The target is a GNAT family N-acetyltransferase from Vagococcus carniphilus.

Target sequence: MITTLPIEEKNNFHLVVIVEGEVVGTLMLSRTNQTTMRIEQVAISKKVQGQGLGVTLIEYAEEFSSELGFQYIFLTGRESAWSFYEKLGYQGNDVVEMNGTIRIKEFNKIIRVKEMETNG

Starting antibody Fv, each chain numbered sequentially: VH: QVQLVQSGAEVKKPGASVKVSCKASGYTFSLYPIHWVRQAPGQGLEWMGNIIIIFDIANYAEKFKNRVTMTRDTSISTAYMELSRLRSDDTAVYYCARLSRPDGSNYWGQGTLVTVSS VL: DIVMTQSPLSLPVTPGEPASISCRSSQNLQNSYGKNYVEWYLQKPGQSPQLLIYKASNRFSGVPDRFSGSGSGTDFTLKISRVEAEDVGVYYCFQSLYRIRTFGQGTKVEIK

Computed backbone of the complex, before any changes:
């Protein structure tokens, strides 16, 4: 994770992975509300798949969102990616929808732990 | 290249308020929270709170939440910390900082001495 | 608020000897990827704090390799393998996992 693109709207952020001067991965974050960020348009170049860059990109997106005060991330996962998101701790809902011929699910994750009160 | 430049030292009486400014340069101001940390003479660092610049949302440590207000003006890339109902134990150096991101980047202002005395 | 407890609070050292500072958190500081959100800062006399270690064990740019951080979960340690005169100052641990951040009390390192 090297750069964030300039914000053209207050609610959207573009993240890219650059290796040796080439963009090899990307996603967009969009703000749903004060606590909830949405990951969209995740793509990793086939040239670099299997190198853990998908995990790195999602981890960076979660940290970026957490530093901006978000507690939750939502995303829509294609069936081919359900296992990937599940391994990263995302919870899929039970509703399977269609996007054209592709099965999709909504996923969510809690990315910032609530503080415990420590005082008597 | 990244710089946080704070307003100058202030002397205040008990009961007054102080507002310290922190002007940022060398980066996209809205992408990073600004944190405020103080240090009383001979004492440790105390995190007071931060402001999420893009959303204008502040988070305050419990000790200060009833007396501190953190704001910003994005048109001049400046964050502010205002502390009210000052008492002598508020005498401290007040720092603004852009603290860690996933890449570990870290920048501090030069500090602003606020002296509260009768 | 999360409590960060440092030990010792005062650490007189002889140059060339190792030093070790402990920090304990009232809550687990690991995220879902196993990263520990603990930082170590040094404040030299008359200066702003400077970052030494982030995510428990990563040295910040320009920090000498005699500084190392370790630990996981609730227990963290900063080590200086051979203390130099320029290492004098107050060392702070700091947690950044929770929305409300907290510093430890500080450990004053000074030459005997």
């Amino acid at each position: 994770m090297i750069t964030t693109l300039p914000i053209e709207e207050k609610n959207n952020f573009h993240l890219v992975v650059i290796v040796e001067g080439e963009v090899v991965g990307t996603l967009m974050l969009s703000r749903t509300n004060q606590t909830t960020m949405r990951i969209e348009q995740v793509a990793i170049s086939k040239k670099v798949q299997g190198q853990g860059l998908g995990v790195t990109l999602i981890e960076y997106a979660e940290e970026f969102s957490s530093e901006l005060g978000f507690q939750y991330i939502f995303l829509t996962g294609r069936e081919s990616a359900w296992s990937f998101y599940e391994k990263l701790g995302y919870q899929g809902n039970d509703v399977v929808e269609m996007n054209g011929t592709i099965r999709i699910k909504e996923f969510n994750k809690i990315i910032r732990v609530k503080e415990m009160e420590t005082n008597g | 290249q990244v710089q946080l430049v704070q307003s100058g030292a202030e002397v205040k009486k008990p009961g007054a308020s102080v507002k310290v400014s922190c002007k940022a340069s060398g980066y996209t101001f809205s992408l990073y929270p600004i944190h405020w940390v103080r240090q009383a003479p001979g004492q440790g660092l105390e995190w007071m709170g931060n402001i999420i610049i893009i959303f204008d949302i502040a988070n305050y440590a419990e000790k200060f939440k009833n007396r501190v207000t953190m704001t910003r003006d994005t048109s001049i890339s400046t964050a502010y910390m205002e502390l009210s109902r000052l008492r002598s134990d508020d005498t401290a150096v007040y720092y603004c900082a852009r603290l860690s991101r996933p890449d570990g980047s870290n920048y501090w202002g030069q500090g602003t001495l606020v002296t509260v005395s009768s | 608020d999360i409590v960060m407890t440092q030990s010792p609070l005062s650490l007189p050292v002889t140059p060339g000897e190792p030093a070790s500072i402990s920090c304990r958190s009232s809550q687990n500081l690991q995220n879902s990827y196993g990263k520990n959100y603990v930082e170590w800062y040094l404040q030299k006399p008359g200066q702003s704090p400077q970052l030494l270690i982030y995510k428990a064990s990563n040295r910040f740019s320009g920090v000498p390799d005699r500084f190392s951080g370790s630990g996981s979960g609730t227990d963290f340690t900063l080590k200086i393998s051979r203390v130099e005169a320029e290492d004098v100052g107050v060392y702070y641990c700091f947690q950044s996992l929770y929305r409300i951040r907290t510093f430890g009390q500080g450990t004053k390192v000074e030459i005997k």

All structures and changes in binding described here are predictions, not measurements.

## Trial 1: light 37

Light Tyr37Phe removes the hydroxyl from a ring that lies against target Glu63 and hydrogen-bonds to it. The substitution likely makes the binder neither tighter nor looser than the starting design, which remains the incumbent. Phe37 still meets Glu63, although the hydrogen bond goes, as does a backbone bond from light Tyr98 to target Arg112. The hydroxyl appears dispensable.

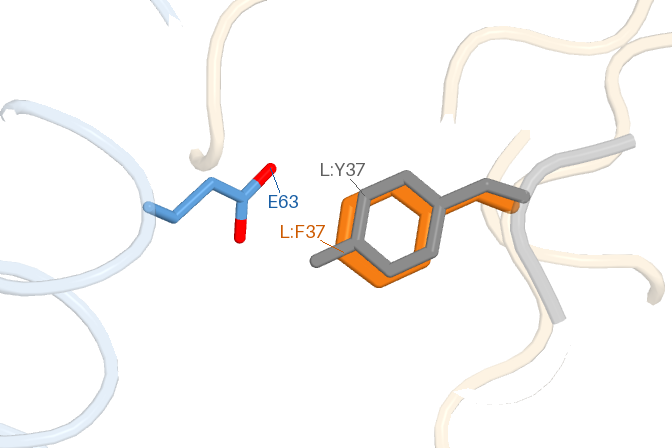
Light Tyr37Phe beside target Glu63, with the old side chain gray, the new one orange and the target blue. In every panel, a dashed line is a polar contact in that particular model; a bond that most other predictions lack is treated as absent in the text.

## Trial 2: heavy 101 and light 97

Heavy Arg101Pro replaces a residue resting on target Phe64, and light Leu97Phe one whose backbone hydrogen-bonds to target Arg112. Should both be adopted, the target is predicted to be held more tightly, so this becomes the incumbent. Pro101 sits against target Glu67, while Phe97 keeps the backbone bond. Proline may stiffen CDR-H3 usefully, but the two contributions cannot be separated.

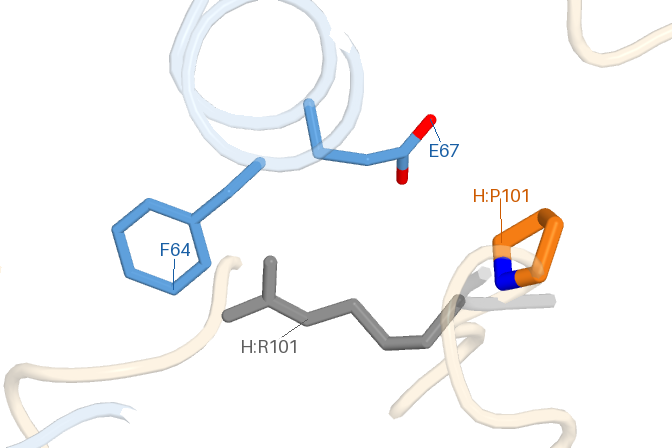
Heavy Arg101Pro with target Phe64 and Glu67.

## Trial 3: heavy 55 and light 37

Heavy Phe55Tyr alters a ring touching target Arg31 and Phe70, and light Tyr37Phe again removes the hydroxyl bonded to target Glu63. Carrying both, the binder is improved in predicted binding and becomes the incumbent. Tyr55 keeps its neighbors, adds contact with target Lys10 and hydrogen-bonds to that residue's backbone. Phe37 stays against Glu63, while heavy Pro33 loses target Leu68. Since Tyr37Phe made little difference earlier, the new hydroxyl is the likelier explanation, though it is not tested alone.

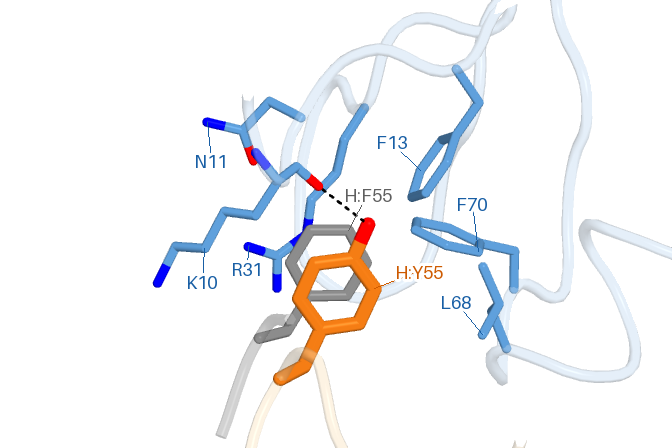
Heavy Phe55Tyr among target residues including Lys10, Arg31 and Phe70.

## Trial 4: light 27 and 35

Light Gln27Tyr changes a contact with target Met116, and light Lys35Gln neutralizes a lysine salt-bridged to target Glu59. The computed call is far worse, and the incumbent stays. The complex cannot be modelled reliably, so there are no new contacts to interpret. Removing a positive charge beside an acidic helix is a plausible cause, but the bulky tyrosine could also be responsible.

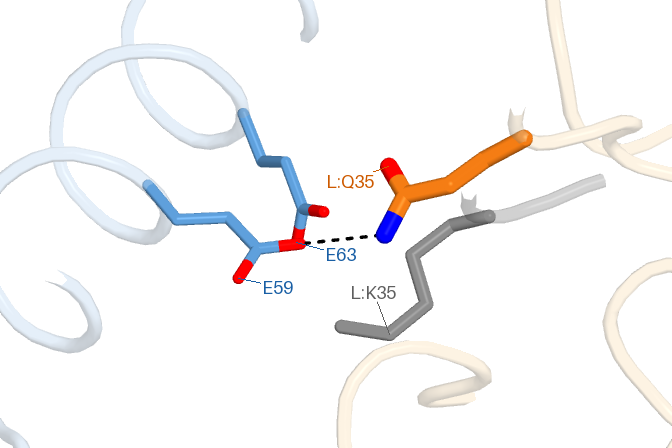
Light Lys35Gln with target Glu59 and Glu63.

## Trial 5: heavy 99 and light 98

Heavy Leu99Asp replaces a leucine that grazes target Glu67, and light Tyr98Phe trims a ring lying against target Glu115. With this pair, predicted binding gets much worse, and neither is kept. Phe98 retains Glu115 and adds target Lys114, but Asp99 puts a carboxylate close to Glu67, and heavy Pro102 loses target Glu63. I suspect charge repulsion, although the pairing leaves that unproven.

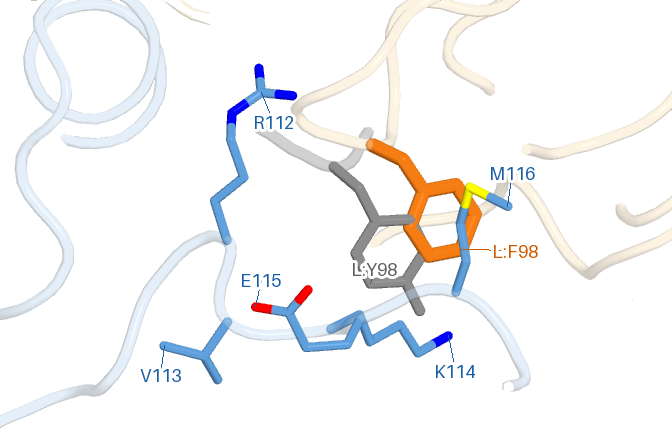
Light Tyr98Phe beside the target stretch from Arg112 to Met116.

## Trial 6: light 32

Light Ser32Asn enlarges a residue that hydrogen-bonds to target Lys109. Put simply, the binder is expected to stick about as well as before, so the incumbent keeps serine. Asn32 preserves that bond and adds one to the backbone of target Leu88. The extra bond may only repay the cost of stripping water from the amide.

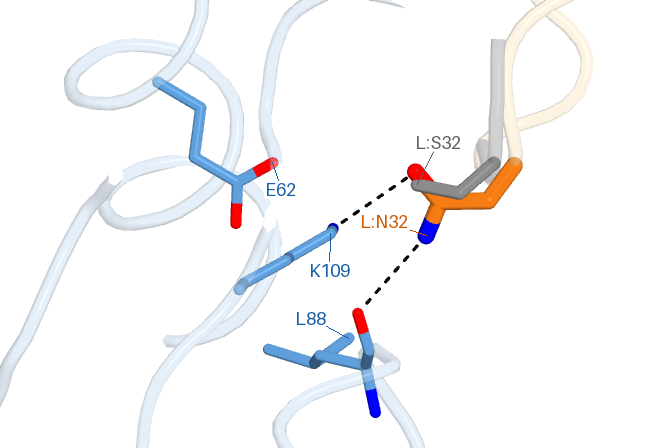
Light Ser32Asn with target Glu62, Leu88 and Lys109.

## Trial 7: heavy 100

Heavy Ser100Pro changes a CDR-H3 residue with no lasting contact with the target. It likely makes the binder tighter than the incumbent, and is carried forward. Pro100 makes no lasting contact either, so the contacts do not explain the gain. Proline restricts backbone rotation, and may help hold this loop, now with three consecutive prolines, in its bound shape.

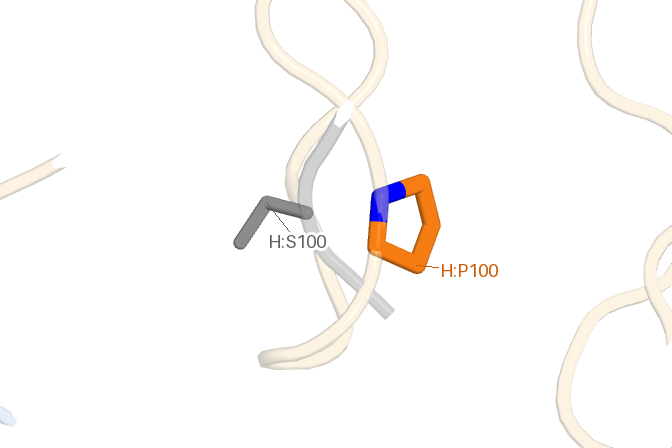
Heavy Ser100Pro, with no target residue close enough to draw.

## Trial 8: heavy 58 and light 99

Heavy Ala58Ser changes a residue out of steady contact with the target, and light Arg99Thr shortens one that brushes target Arg112 and Glu115. Should these be adopted, the target is expected to be held about equally tightly, and the incumbent stands. Ser58 finds no partner, while Thr99 hydrogen-bonds to Arg112, and light Asp1 and Ile2 engage Glu115. These additions seem to be worth little overall.

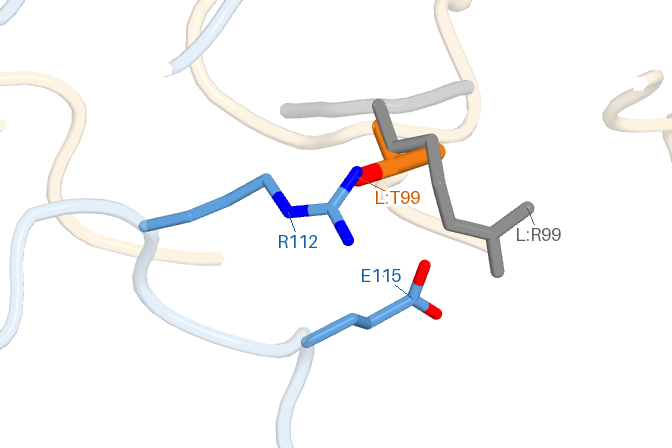
Light Arg99Thr with target Arg112 and Glu115.

## Trial 9: light 99

Light Arg99Thr now comes alone, removing the same glancing contacts with target Arg112 and Glu115. Carrying it, the binder is essentially unchanged in predicted binding, and arginine stays. Thr99 again bonds to Arg112, while heavy Leu31 loses target Thr4. The previous result therefore probably did not conceal a benefit from threonine.

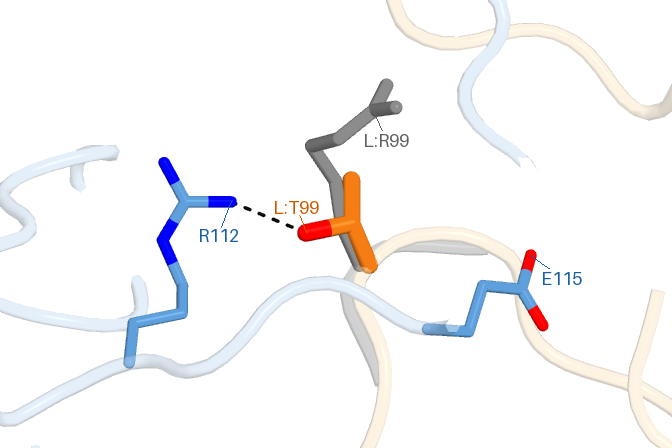
Light Arg99Thr, made alone, beside target Arg112 and Glu115.

## Trial 10: heavy 28 and 52

Heavy Thr28Trp enlarges a residue touching target Glu8, and heavy Ile52Lys puts a charge where isoleucine meets target Leu68. The prediction comes out far worse, leaving the incumbent in place. Trp28 contacts target Ile7 instead. Lys52 touches target Gly69 and bonds to the backbone of Glu67, but also approaches the positive Arg112. Light Arg99 gains a salt bridge to target Glu115, apparently without compensating. Trading a hydrophobic contact for charge repulsion could explain the loss, though tryptophan may contribute.

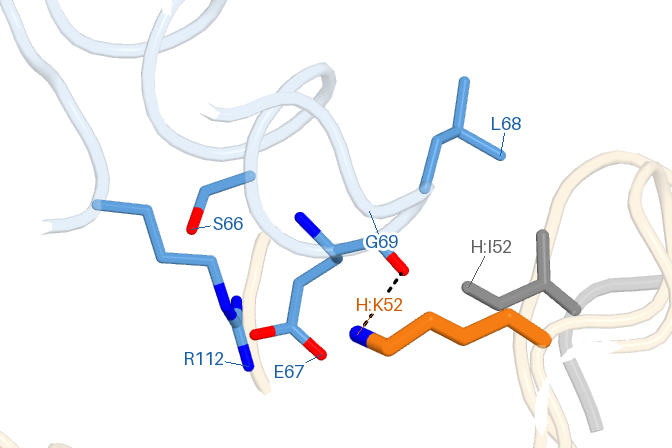
Heavy Ile52Lys among target residues including Glu67, Leu68, Gly69 and Arg112.

## Trial 11: light 33 and 100

Light Tyr33Ala removes a ring that touches target Val55, Glu59, Glu62 and Leu88 and hydrogen-bonds to Glu62 and Lys109. Light Ile100Leu reshapes a residue holding target Glu115 through close contact and a backbone bond. Here, modelled binding gets much worse, and the incumbent stays. The binder shifts on the target: Ala33 only skims Gly89 and Lys109, Leu100 disengages, and light Ser32 loses its bond to Lys109. Losing so well seated a tyrosine is the obvious suspect, but both sites are disrupted.

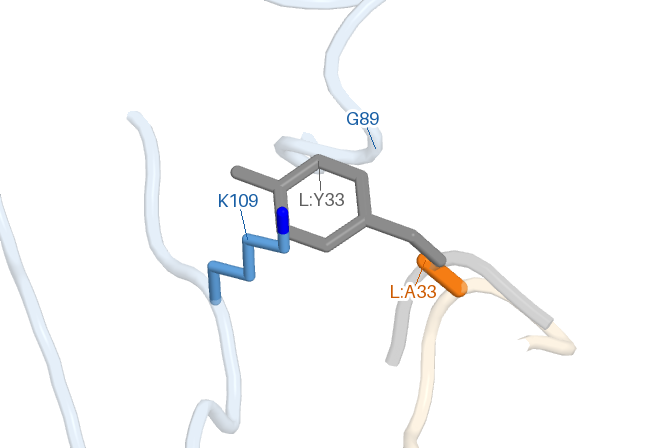
Light Tyr33Ala near target Gly89 and Lys109, with the old binder superposed on the new pose.

## Trial 12: heavy 105 and light 99

Heavy Ser105Lys adds charge at a position without stable target contact, while light Arg99Thr again replaces the arginine grazing target Arg112 and Glu115. In short, the binder should stick much as before, and neither is retained. Lys105 finds no partner, and Thr99 bonds to both Arg112 and Glu115. Heavy Pro102 gains target Glu67 as heavy Tyr55 loses contact with target Lys10, changes that may roughly cancel.

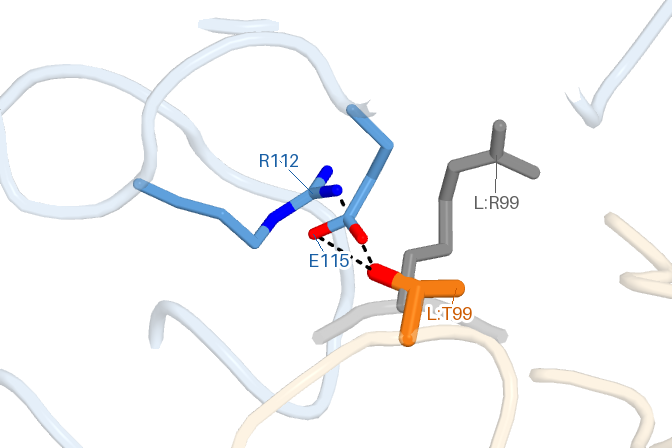
Light Arg99Thr, from the paired variant, with target Arg112 and Glu115.

## Trial 13: heavy 30

Heavy Ser30Thr adds a methyl group to a residue that touches and hydrogen-bonds to target Glu8. It likely leaves the binder neither tighter nor looser, so serine remains. Thr30 has no steady hold on the target, suggesting that the Glu8 interaction contributes little.

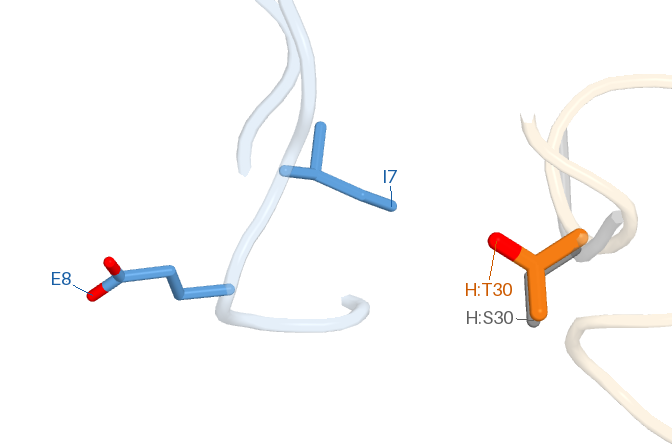
Heavy Ser30Thr near target Ile7 and Glu8.

## Trial 14: light 60 and 99

Light Phe60Tyr changes a residue with no persistent target contact, and light Arg99Thr once more replaces the loose contacts with target Arg112 and Glu115. With both adopted, the target would be held about as tightly in the prediction, so the incumbent continues. Tyr60 remains uninvolved, and Thr99 forms its usual bond to Arg112, which again seems to add little.

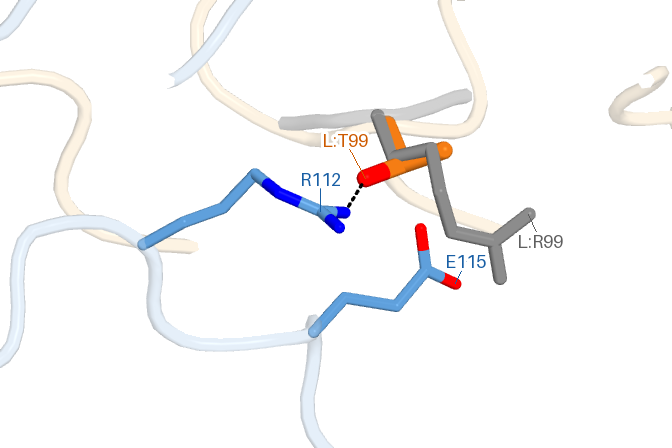
Light Arg99Thr next to target Arg112 and Glu115.

## Trial 15: heavy 101 and light 99

Heavy Pro101Gly removes the ring resting on target Glu67, and light Arg99Lys keeps the positive charge near target Arg112 and Glu115. Carrying these, the binder is about unchanged in computed binding, and neither is adopted. Gly101 only brushes target Glu63 and Glu67, Lys99 grazes Arg112, and heavy Tyr55 loses contact with target Lys10. Rigidity at heavy 101 thus looks inessential, at least with Pro100 present. Any earlier benefit at this position may have come from removing arginine.

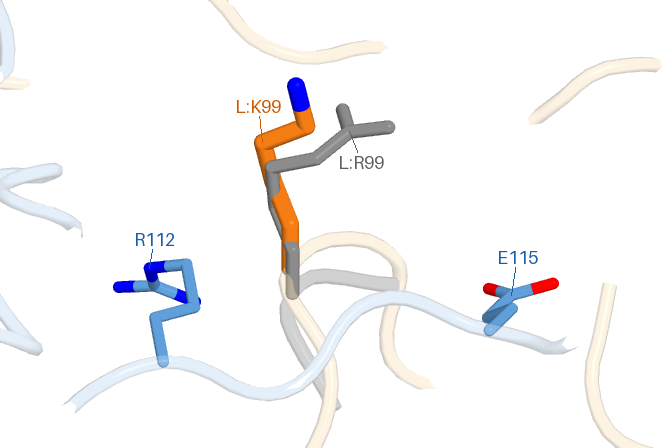
Light Arg99Lys with target Arg112 and Glu115.

## Trial 16: heavy 55 and light 100

Heavy Tyr55Pro removes the ring that meets target Lys10, Arg31 and Phe70 and bonds to the Lys10 backbone. Light Ile100Met replaces the branched residue holding target Glu115. The predicted verdict is worse, and the incumbent stays. Pro55 makes only slight contact with target Arg31, Gln34 and Leu68, and Met100 disengages. Heavy Ile54 also loses target Lys10 and Phe13, and light Ser32 its bond to target Lys109. Both sites appear weakened, so either substitution could be responsible.

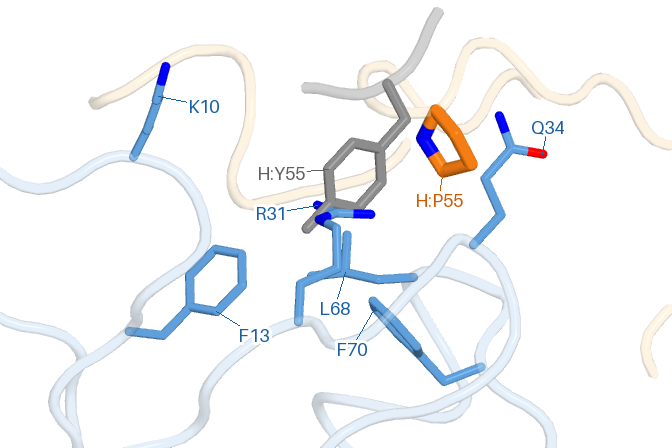
Heavy Tyr55Pro among target residues including Lys10, Phe13, Arg31 and Phe70.

## What the target wants

The best design is the incumbent from trial 7, carrying heavy Phe55Tyr, Ser100Pro and Arg101Pro with light Tyr37Phe and Leu97Phe. Its interface is confidently modelled, and it is predicted to bind far better than the starting design.

Final sequence: VH: QVQLVQSGAEVKKPGASVKVSCKASGYTFSLYPIHWVRQAPGQGLEWMGNIIIIYDIANYAEKFKNRVTMTRDTSISTAYMELSRLRSDDTAVYYCARLPPPDGSNYWGQGTLVTVSS VL: DIVMTQSPLSLPVTPGEPASISCRSSQNLQNSYGKNFVEWYLQKPGQSPQLLIYKASNRFSGVPDRFSGSGSGTDFTLKISRVEAEDVGVYYCFQSFYRIRTFGQGTKVEIK

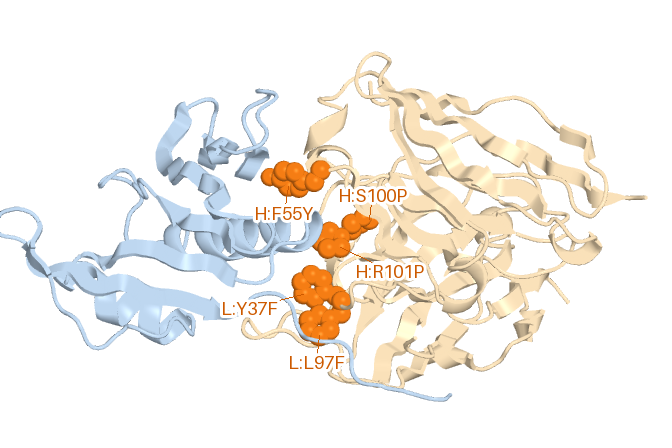
The final complex, with the target pale blue, the binder pale orange and the substituted side chains as orange spheres.

The predictions favor positive and aromatic side chains along the target's acidic helix. Light Lys35, Lys55 and Arg101 pair with target Glu59, Glu63 and Glu67, respectively. Light Tyr33 supplies both a broad ring surface and hydrogen bonds to target Glu62 and Lys109, whereas light 37 needs no hydroxyl.

In the heavy chain, they favor hydrophobic Leu31, Ile52 and Ile54 against target Phe13 and Leu68, and a tyrosine at 55 that reaches the backbone of target Lys10. Proline at heavy 100 is the one gain traced to a single substitution. In the light chain, Tyr98 and Ile100 hold target Glu115, a contact that neither leucine nor methionine at 100 keeps in the variants tried. Light 32 and 99 and heavy 30 tolerate the changes tested, and extra hydrogen bonds at the light positions bring no clear predicted gain.

The predicted losses all come from paired substitutions, so the warnings are inferences: avoid an acid near target Glu67, a lysine at heavy 52 near target Arg112, neutralizing light Lys35, and removing the rings at light 33 or heavy 55.